Nanobody substitutions at the surface of Legionella IcmL

A methionine sits on a strand of the Legionella protein IcmL (DotI), beside a helical stretch that mixes hydrophobic and acidic side chains. This is our target site, and the binder is a nanobody. All structures and effects on binding described here come from computation, and none has been measured.

The target sequence: MRSKITALLLFFFLSSTYADDTTTKVGNWAQQVLMDTLSASYRDTPADIEEVQKNFLPEAWGPMHLFFLDKRVQINEEKLTLHPQIRTTPAVIESNNCSVSPCWQVKQSFNIPELSLTIDFTLQIVPASVVKKATSPFLIQSLSIVMHND

The starting nanobody: EVQLVESGGGVVQPGGSLRLSCAASGFNLRYNAMSWVRQAPGKGPEWVSSILASGDFKLYADSVKGRFTISRDNSKNTLYLQMNSLRPEDTALYYCARDRMVITINGIAIPGRHSSQGTLVTVSS

Co-folded model of the target and the binder:
Amino acid sequence: MRSKITALLLFFFLSSTYADDTTTKVGNWAQQVLMDTLSASYRDTPADIEEVQKNFLPEAWGPMHLFFLDKRVQINEEKLTLHPQIRTTPAVIESNNCSVSPCWQVKQSFNIPELSLTIDFTLQIVPASVVKKATSPFLIQSLSIVMHND
Amino acid sequence: EVQLVESGGGVVQPGGSLRLSCAASGFNLRYNAMSWVRQAPGKGPEWVSSILASGDFKLYADSVKGRFTISRDNSKNTLYLQMNSLRPEDTALYYCARDRMVITINGIAIPGRHSSQGTLVTVSS
């Protein structure tokens, strides 16, 4: 009786951890993707850009592309390598604003000191199963970017 | 220390033209996306146009496409809006802005906050 109860409590403790992990996994994945994407350098090659772009559905890359069209002039002329800083932890909720289910909204903010910027992201994230040859567990379906100078 | 000073507004007849200027100080216009925003009497702010740091990428609201042209002169740290074929509905206080840019798949939008006086454009028949 007691050994079975002890084993059930340990199993329940581990199961509870894993049962809550999906939203945590989405948030951690999104944070890493954004950190990788924002860690731009004047030394970036097309291959470096393609590697981060793989985390985005094609229609989702547009806002990020516009952000970099804006910032690459300064990055290249001042020979910058960006060091984004996490400002907030990922705020993850289930979302119905995607073309598929399940879907998650992630909100997170970063500072980029080299550009004197604070950036607020809102992402809609879907499982990678929406495409046949995904290289990641999730994909960004859409995003919005709010930039604050100073 | 950051300042944006708009000028070039005035009263014009429908079909007329105006060129607005926005003199920037306290930051380098070359490295910043810039926008024009307008606010008609009794209405909220409306995004008009944006120009990115790479100068060749310009965005316009549907209501002004083909009539307005955004440009800048980085050597003078000055942003411009050439407005042609003006209509009564273009009557508004016009501002330039660089902060609080929102980027979506639908383009760039500026929330309704600004730190400058703007320049008034009145199109009256």
């Amino acid at each position: 009786m007691r050994s079975k109860i002890t084993a059930l409590l340990l199993f329940f403790f581990l199961s509870s951890t894993y049962a809550d992990d999906t939203t945590t996994k989405v948030g951690n994945w999104a944070q890493q993707v954004l950190m990788d994407t924002l860690s731009a350098s004047y030394r970036d090659t097309p291959a470096d850009i393609e590697e981060v772009q793989k985390n985005f559905l094609p229609e989702a890359w547009g806002p990020m592309h516009l952000f970099f069209l804006d910032k690459r002039v300064q990055i290249n002329e001042e020979k910058l390598t960006l060091h984004p800083q996490i400002r907030t932890t990922p705020a993850v909720i289930e979302s119905n604003n995607c073309s598929v289910s399940p879907c998650w909204q992630v909100k997170q903010s970063f500072n980029i000191p080299e550009l004197s910027l604070t950036i607020d992201f809102t992402l809609q994230i879907v499982p990678a199963s929406v495409v046949k040859k995904a290289t990641s567990p999730f994909l960004i379906q859409s995003l919005s970017i709010v930039m604050h100078n100073d | 220390e950051v300042q944006l000073v708009e000028s070039g507004g005035g009263v014009v007849q429908p079909g007329g033209s105006l060129r607005l200027s926005c003199a920037a100080s306290g930051f380098n216009l070359r490295y910043n996306a810039m926008s024009w925003v307008r606010q008609a009497p009794g209405k909220g702010p409306e995004w008009v146009s944006s120009i990115l740091a790479s100068g060749d990428f310009k965005l316009y609201a549907d209501s002004v496409k083909g009539r307005f042209t955004i440009s800048r002169d980085n050597s003078k740290n000055t942003l411009y809006l050439q407005m042609n074929s003006l209509r009564p509905e273009d009557t508004a206080l016009y501002y330039c802005a660089r902060d609080r840019m929102v980027i979506t798949i639908n383009g760039i939008a500026i929330p309704g906050r600004h730190s400058s006086q703007g320049t008034l454009v009145t199109v009256s028949s």

Each trial makes one substitution in the nanobody and is compared with the running best, initially the starting design.

Binder Arg30 forms a salt bridge with target Glu77. What happens with R30L? Predicted affinity falls sharply. The nanobody can no longer be placed reliably on the target, which suggests that the charge pair helps anchor it to the helix.

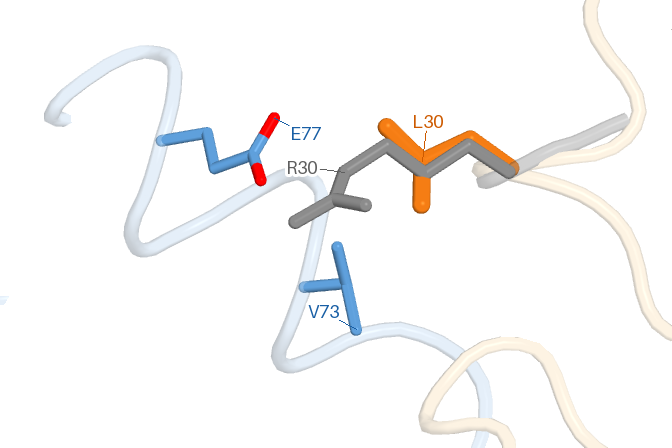
R30L, with the old side chain in gray, the new one in orange, and target Val73 and Glu77 in blue. The close-ups each come from a single predicted structure, whose polar contacts are dashed; the text counts only contacts that most of the models share.

Binder Ala53 rests against target Asp70 and Val73, and its backbone hydrogen-bonds to Asp70. What does a hydroxyl do here, in A53S? Predicted affinity holds about level, and alanine stays. Serine adds hydrogen bonds to Asp70, but these may only repay the cost of taking polar groups out of water.

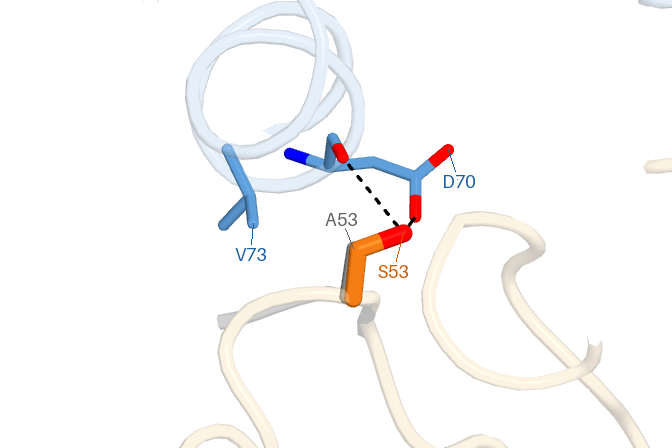
A53S beside target Asp70 and Val73.

Binder Ala33 also makes a backbone hydrogen bond to target Asp70. How does A33M fare? It is expected to enhance affinity and is carried forward. In place of that bond, Met33 lies against target Asp70 and Met147, while binder Ile108 gains contact with target Leu66. The longer side chain probably fills space between helix and strand.

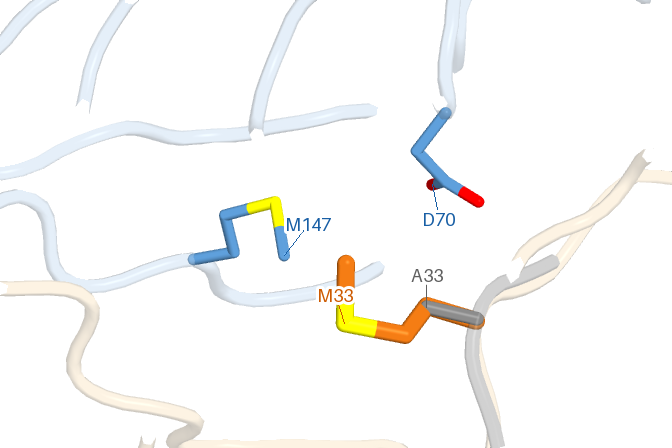
A33M beside target Asp70 and Met147.

With binder Met33 now touching those two residues, Asp70 and Met147, what about M33N? The calculation strongly disfavors it. No dependable binding geometry emerges; asparagine is presumably too short and polar to span the same space.

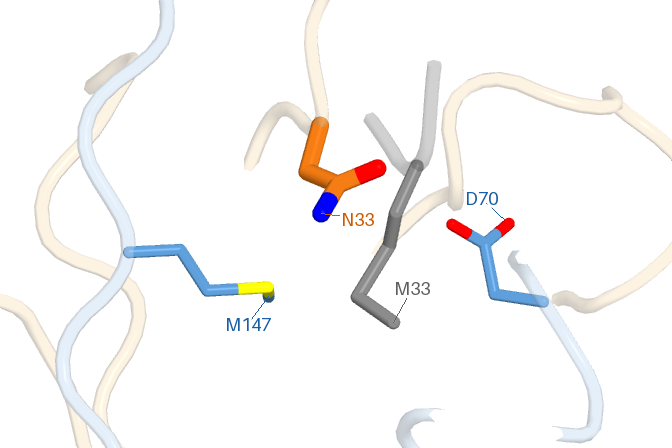
M33N beside target Asp70 and Met147.

Binder Ser54 only grazes target Val73. What comes of removing its side chain with S54G? Predicted affinity rises, and Gly54 joins the running best. Glycine also just brushes Val73, and binder Ile103 loses contact with target Met147, so the contacts do not explain the gain. Perhaps glycine lets the loop turn more easily.

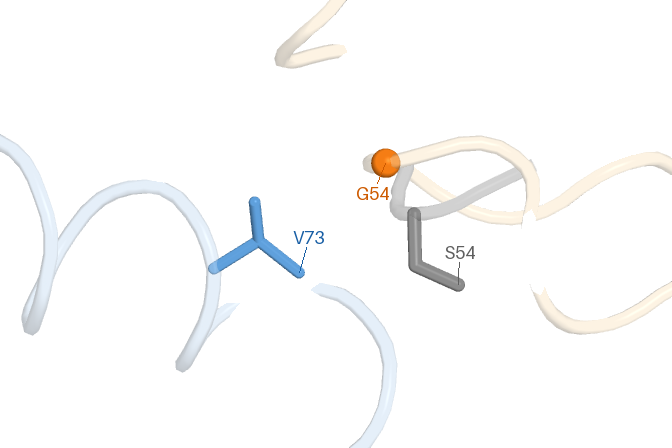
S54G near target Val73.

Binder Arg100 pairs its backbone with that of target Met147 and leans on His148. Where does R100Y lead? The calculation shows no clear preference, so arginine remains. Tyrosine touches target Val146 and His148, but the backbone bond goes, as do hydrogen bonds from binder Asp99 to target Asn149. Added packing may offset those losses.

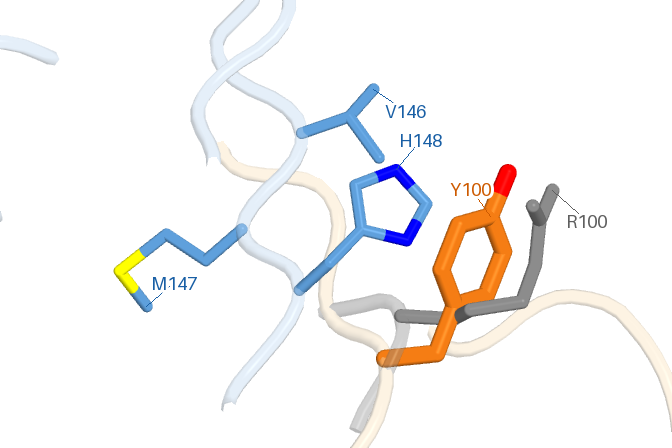
R100Y along target Val146, Met147 and His148.

Binder Arg98 lies against target Asn149 and hydrogen-bonds to it through both backbone and side chain. What if R98E reverses the charge? Predicted binding hardly changes, and arginine is kept. Glutamate makes both kinds of bond, suggesting that the sign of the charge matters little to this neutral partner.

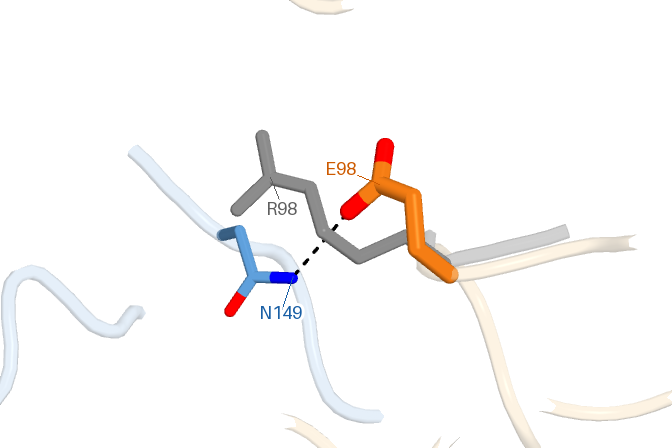
R98E beside target Asn149.

Binder Tyr31 covers target Val73, Gln74, Glu77 and Glu78, with a hydrogen bond to Glu77. How does Y31S compare? It is predicted to impair binding severely. Serine holds no lasting contact with the target, probably because it lacks both the ring's broad surface and its reach.

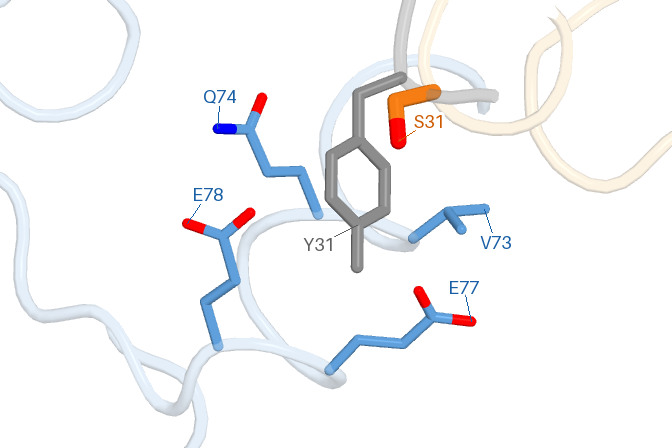
Y31S facing target Val73, Gln74, Glu77 and Glu78.

Return to binder Met33, against target Asp70 and Met147. With Gly54 in place, what does M33A do? It is expected to reduce affinity, so methionine stays. Alanine scarcely reaches Asp70 and leaves Met147 altogether, which supports the idea that this position needs length to fill a gap.

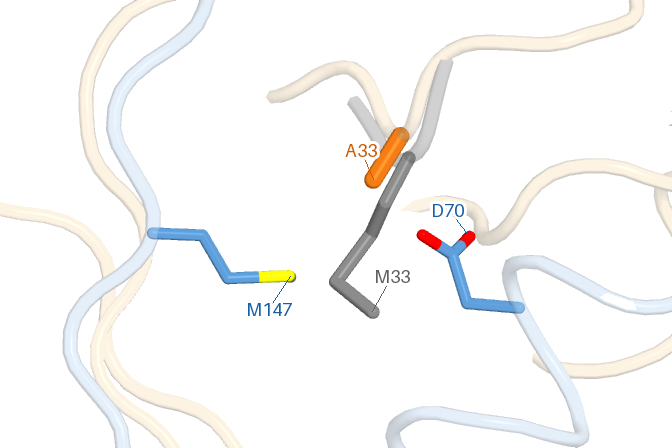
M33A beside target Asp70 and Met147.

Binder Leu52 nestles against target Leu66, Leu69 and Asp70. What would you expect of L52R? It is predicted to destabilize the complex greatly. Arginine gains a salt bridge to Asp70 and a hydrogen bond to the Leu66 backbone, but binder Met33, Phe57 and Leu59 each lose a contact with the helix. The charge pair seems to come at the expense of the surrounding packing.

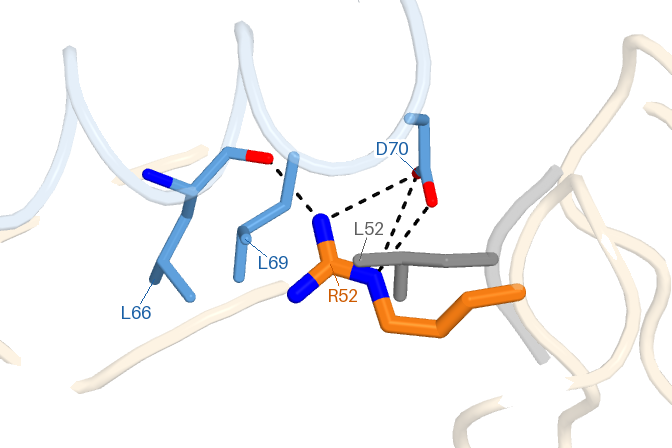
L52R facing target Leu66, Leu69 and Asp70.

Binder Ile103 sits among target Pro63, Leu66 and Phe67, its backbone bonded to that of Ile145. Does moving a methyl branch, in I103L, matter? Predicted affinity is essentially unchanged, and isoleucine is retained. Leucine keeps those interactions and adds packing against target Ile145 and Met147. This hydrophobic patch apparently accepts either shape.

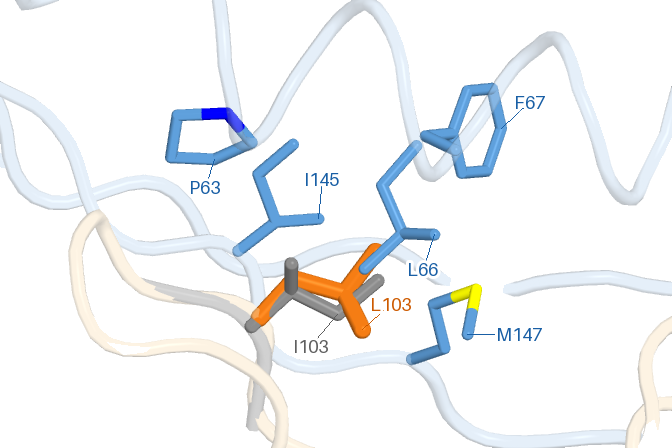
I103L among target Pro63, Leu66, Phe67, Ile145 and Met147.

Take the same binder Ile103, on the same patch. What follows from I103D? Predicted affinity drops steeply. Aspartate touches only target Ser144, while binder Val102 takes over the contacts with Pro63 and Leu66 and the bond to Ile145. The loop probably shifts to avoid burying a charge.

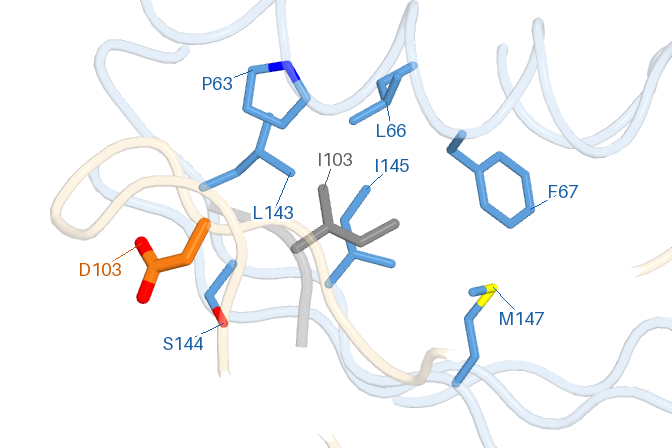
I103D with target Pro63, Leu66, Phe67 and nearby strand residues, including Ser144 and Ile145.

Binder Met101 meets target Met147 through packing and a bond between their backbones. How is M101V received? The calculation favors it, and Val101 enters the running best. Both interactions persist, while binder Asp99 gains contact with target His148 and loses a hydrogen bond to Asn149. The contacts give no clear reason, but valine, branched at its beta carbon, tends to adopt an extended backbone that may suit strand pairing.

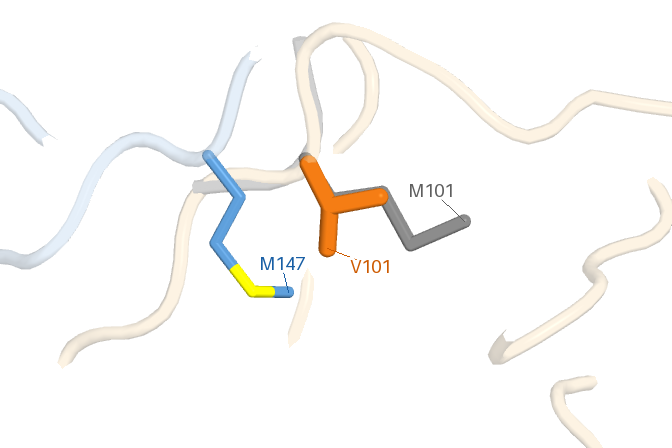
M101V beside target Met147.

Binder Leu52 still touches target Leu66, Leu69 and Asp70. What about an aromatic ring, with L52Y? A large loss of affinity is predicted. Tyrosine touches the same three residues, yet binder Leu59 loses target Leu66, and some contacts with target His148 and Asn149 disappear. Like arginine, it may be too large to fit without displacing its neighbors.

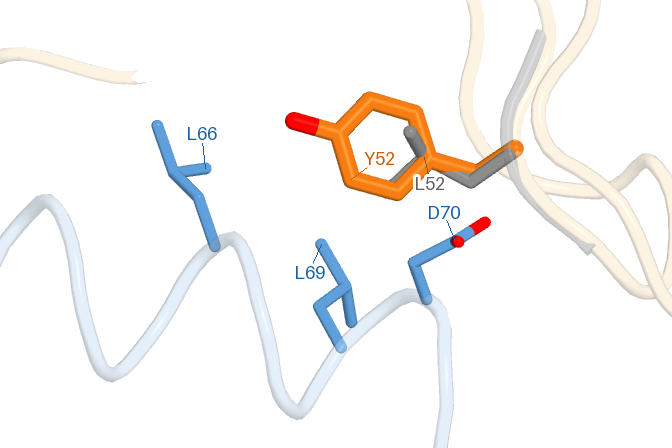
L52Y facing target Leu66, Leu69 and Asp70.

Binder Val101 lies against target Met147 and pairs with its backbone. What does V101F bring? It is strongly disfavored by the calculation. Phenylalanine preserves both interactions, but binder Arg98 loses a hydrogen bond to target Asn149, and binder Asp99 no longer rests on His148 or Asn149. The ring may push the adjoining loop out of place.

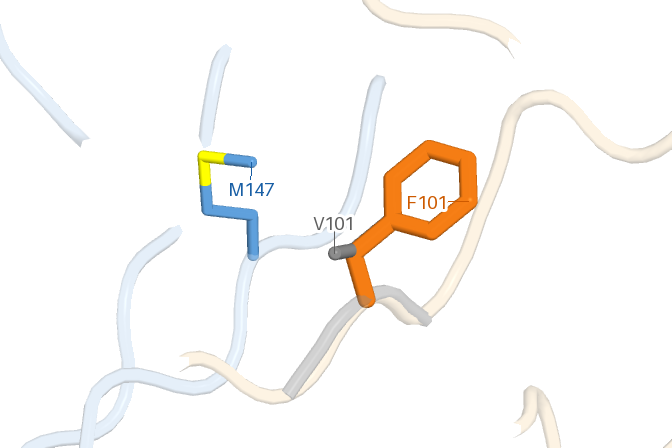
V101F beside target Met147.

And if V101L sets leucine against target Met147 where valine sits? Predicted affinity again falls a long way, and valine stays. The Met147 interactions survive, while the same neighboring contacts are lost as with phenylalanine. Since methionine, phenylalanine and leucine all trail valine, compactness and beta branching probably count for more than hydrophobicity alone.

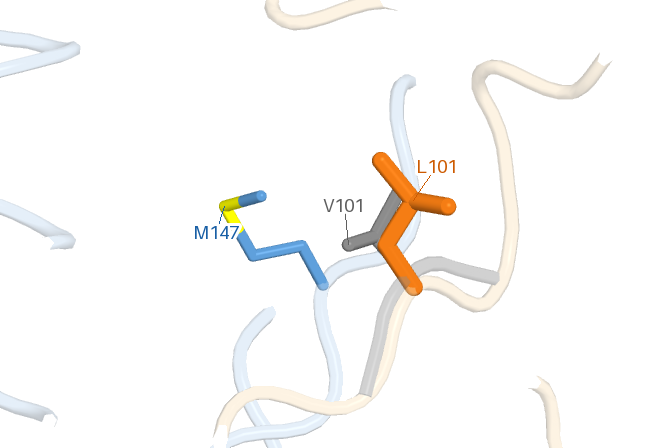
V101L beside target Met147.

The best design overall carries A33M, S54G and M101V. It is predicted to bind far better than the start, and its interface is modelled with confidence.

Its sequence: EVQLVESGGGVVQPGGSLRLSCAASGFNLRYNMMSWVRQAPGKGPEWVSSILAGGDFKLYADSVKGRFTISRDNSKNTLYLQMNSLRPEDTALYYCARDRVVITINGIAIPGRHSSQGTLVTVSS

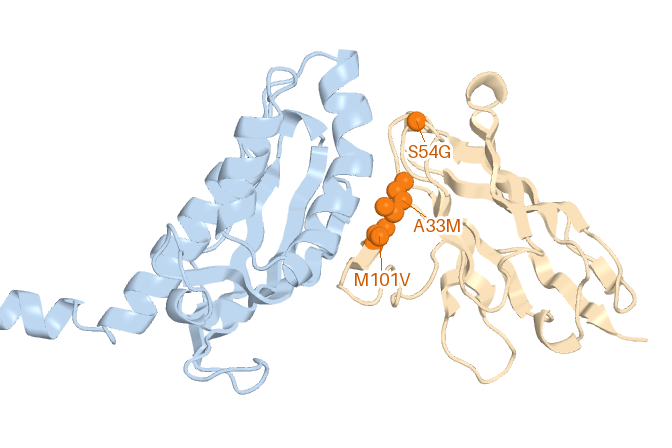
The final complex, with the target in pale blue, the binder in pale orange, and side chains that differ from the start as orange spheres.

What, then, does this target want? At the acidic end of the helix, the predictions favor binder Arg30 for its salt bridge to target Glu77, and the broad ring of binder Tyr31. Around target Asp70, they favor a long nonpolar methionine at binder position 33 and a moderately sized leucine at 52, with glycine nearby at 54. Along the target strand, they favor backbone pairing, with compact valine at binder position 101 and isoleucine or leucine at 103.

Binder positions 53, 98 and 100 tolerate the alternatives tried, without predicted gain. The calculations argue against removing the charge at 30, shortening 31 or 33, enlarging 52 or 101, and placing an acidic side chain at 103.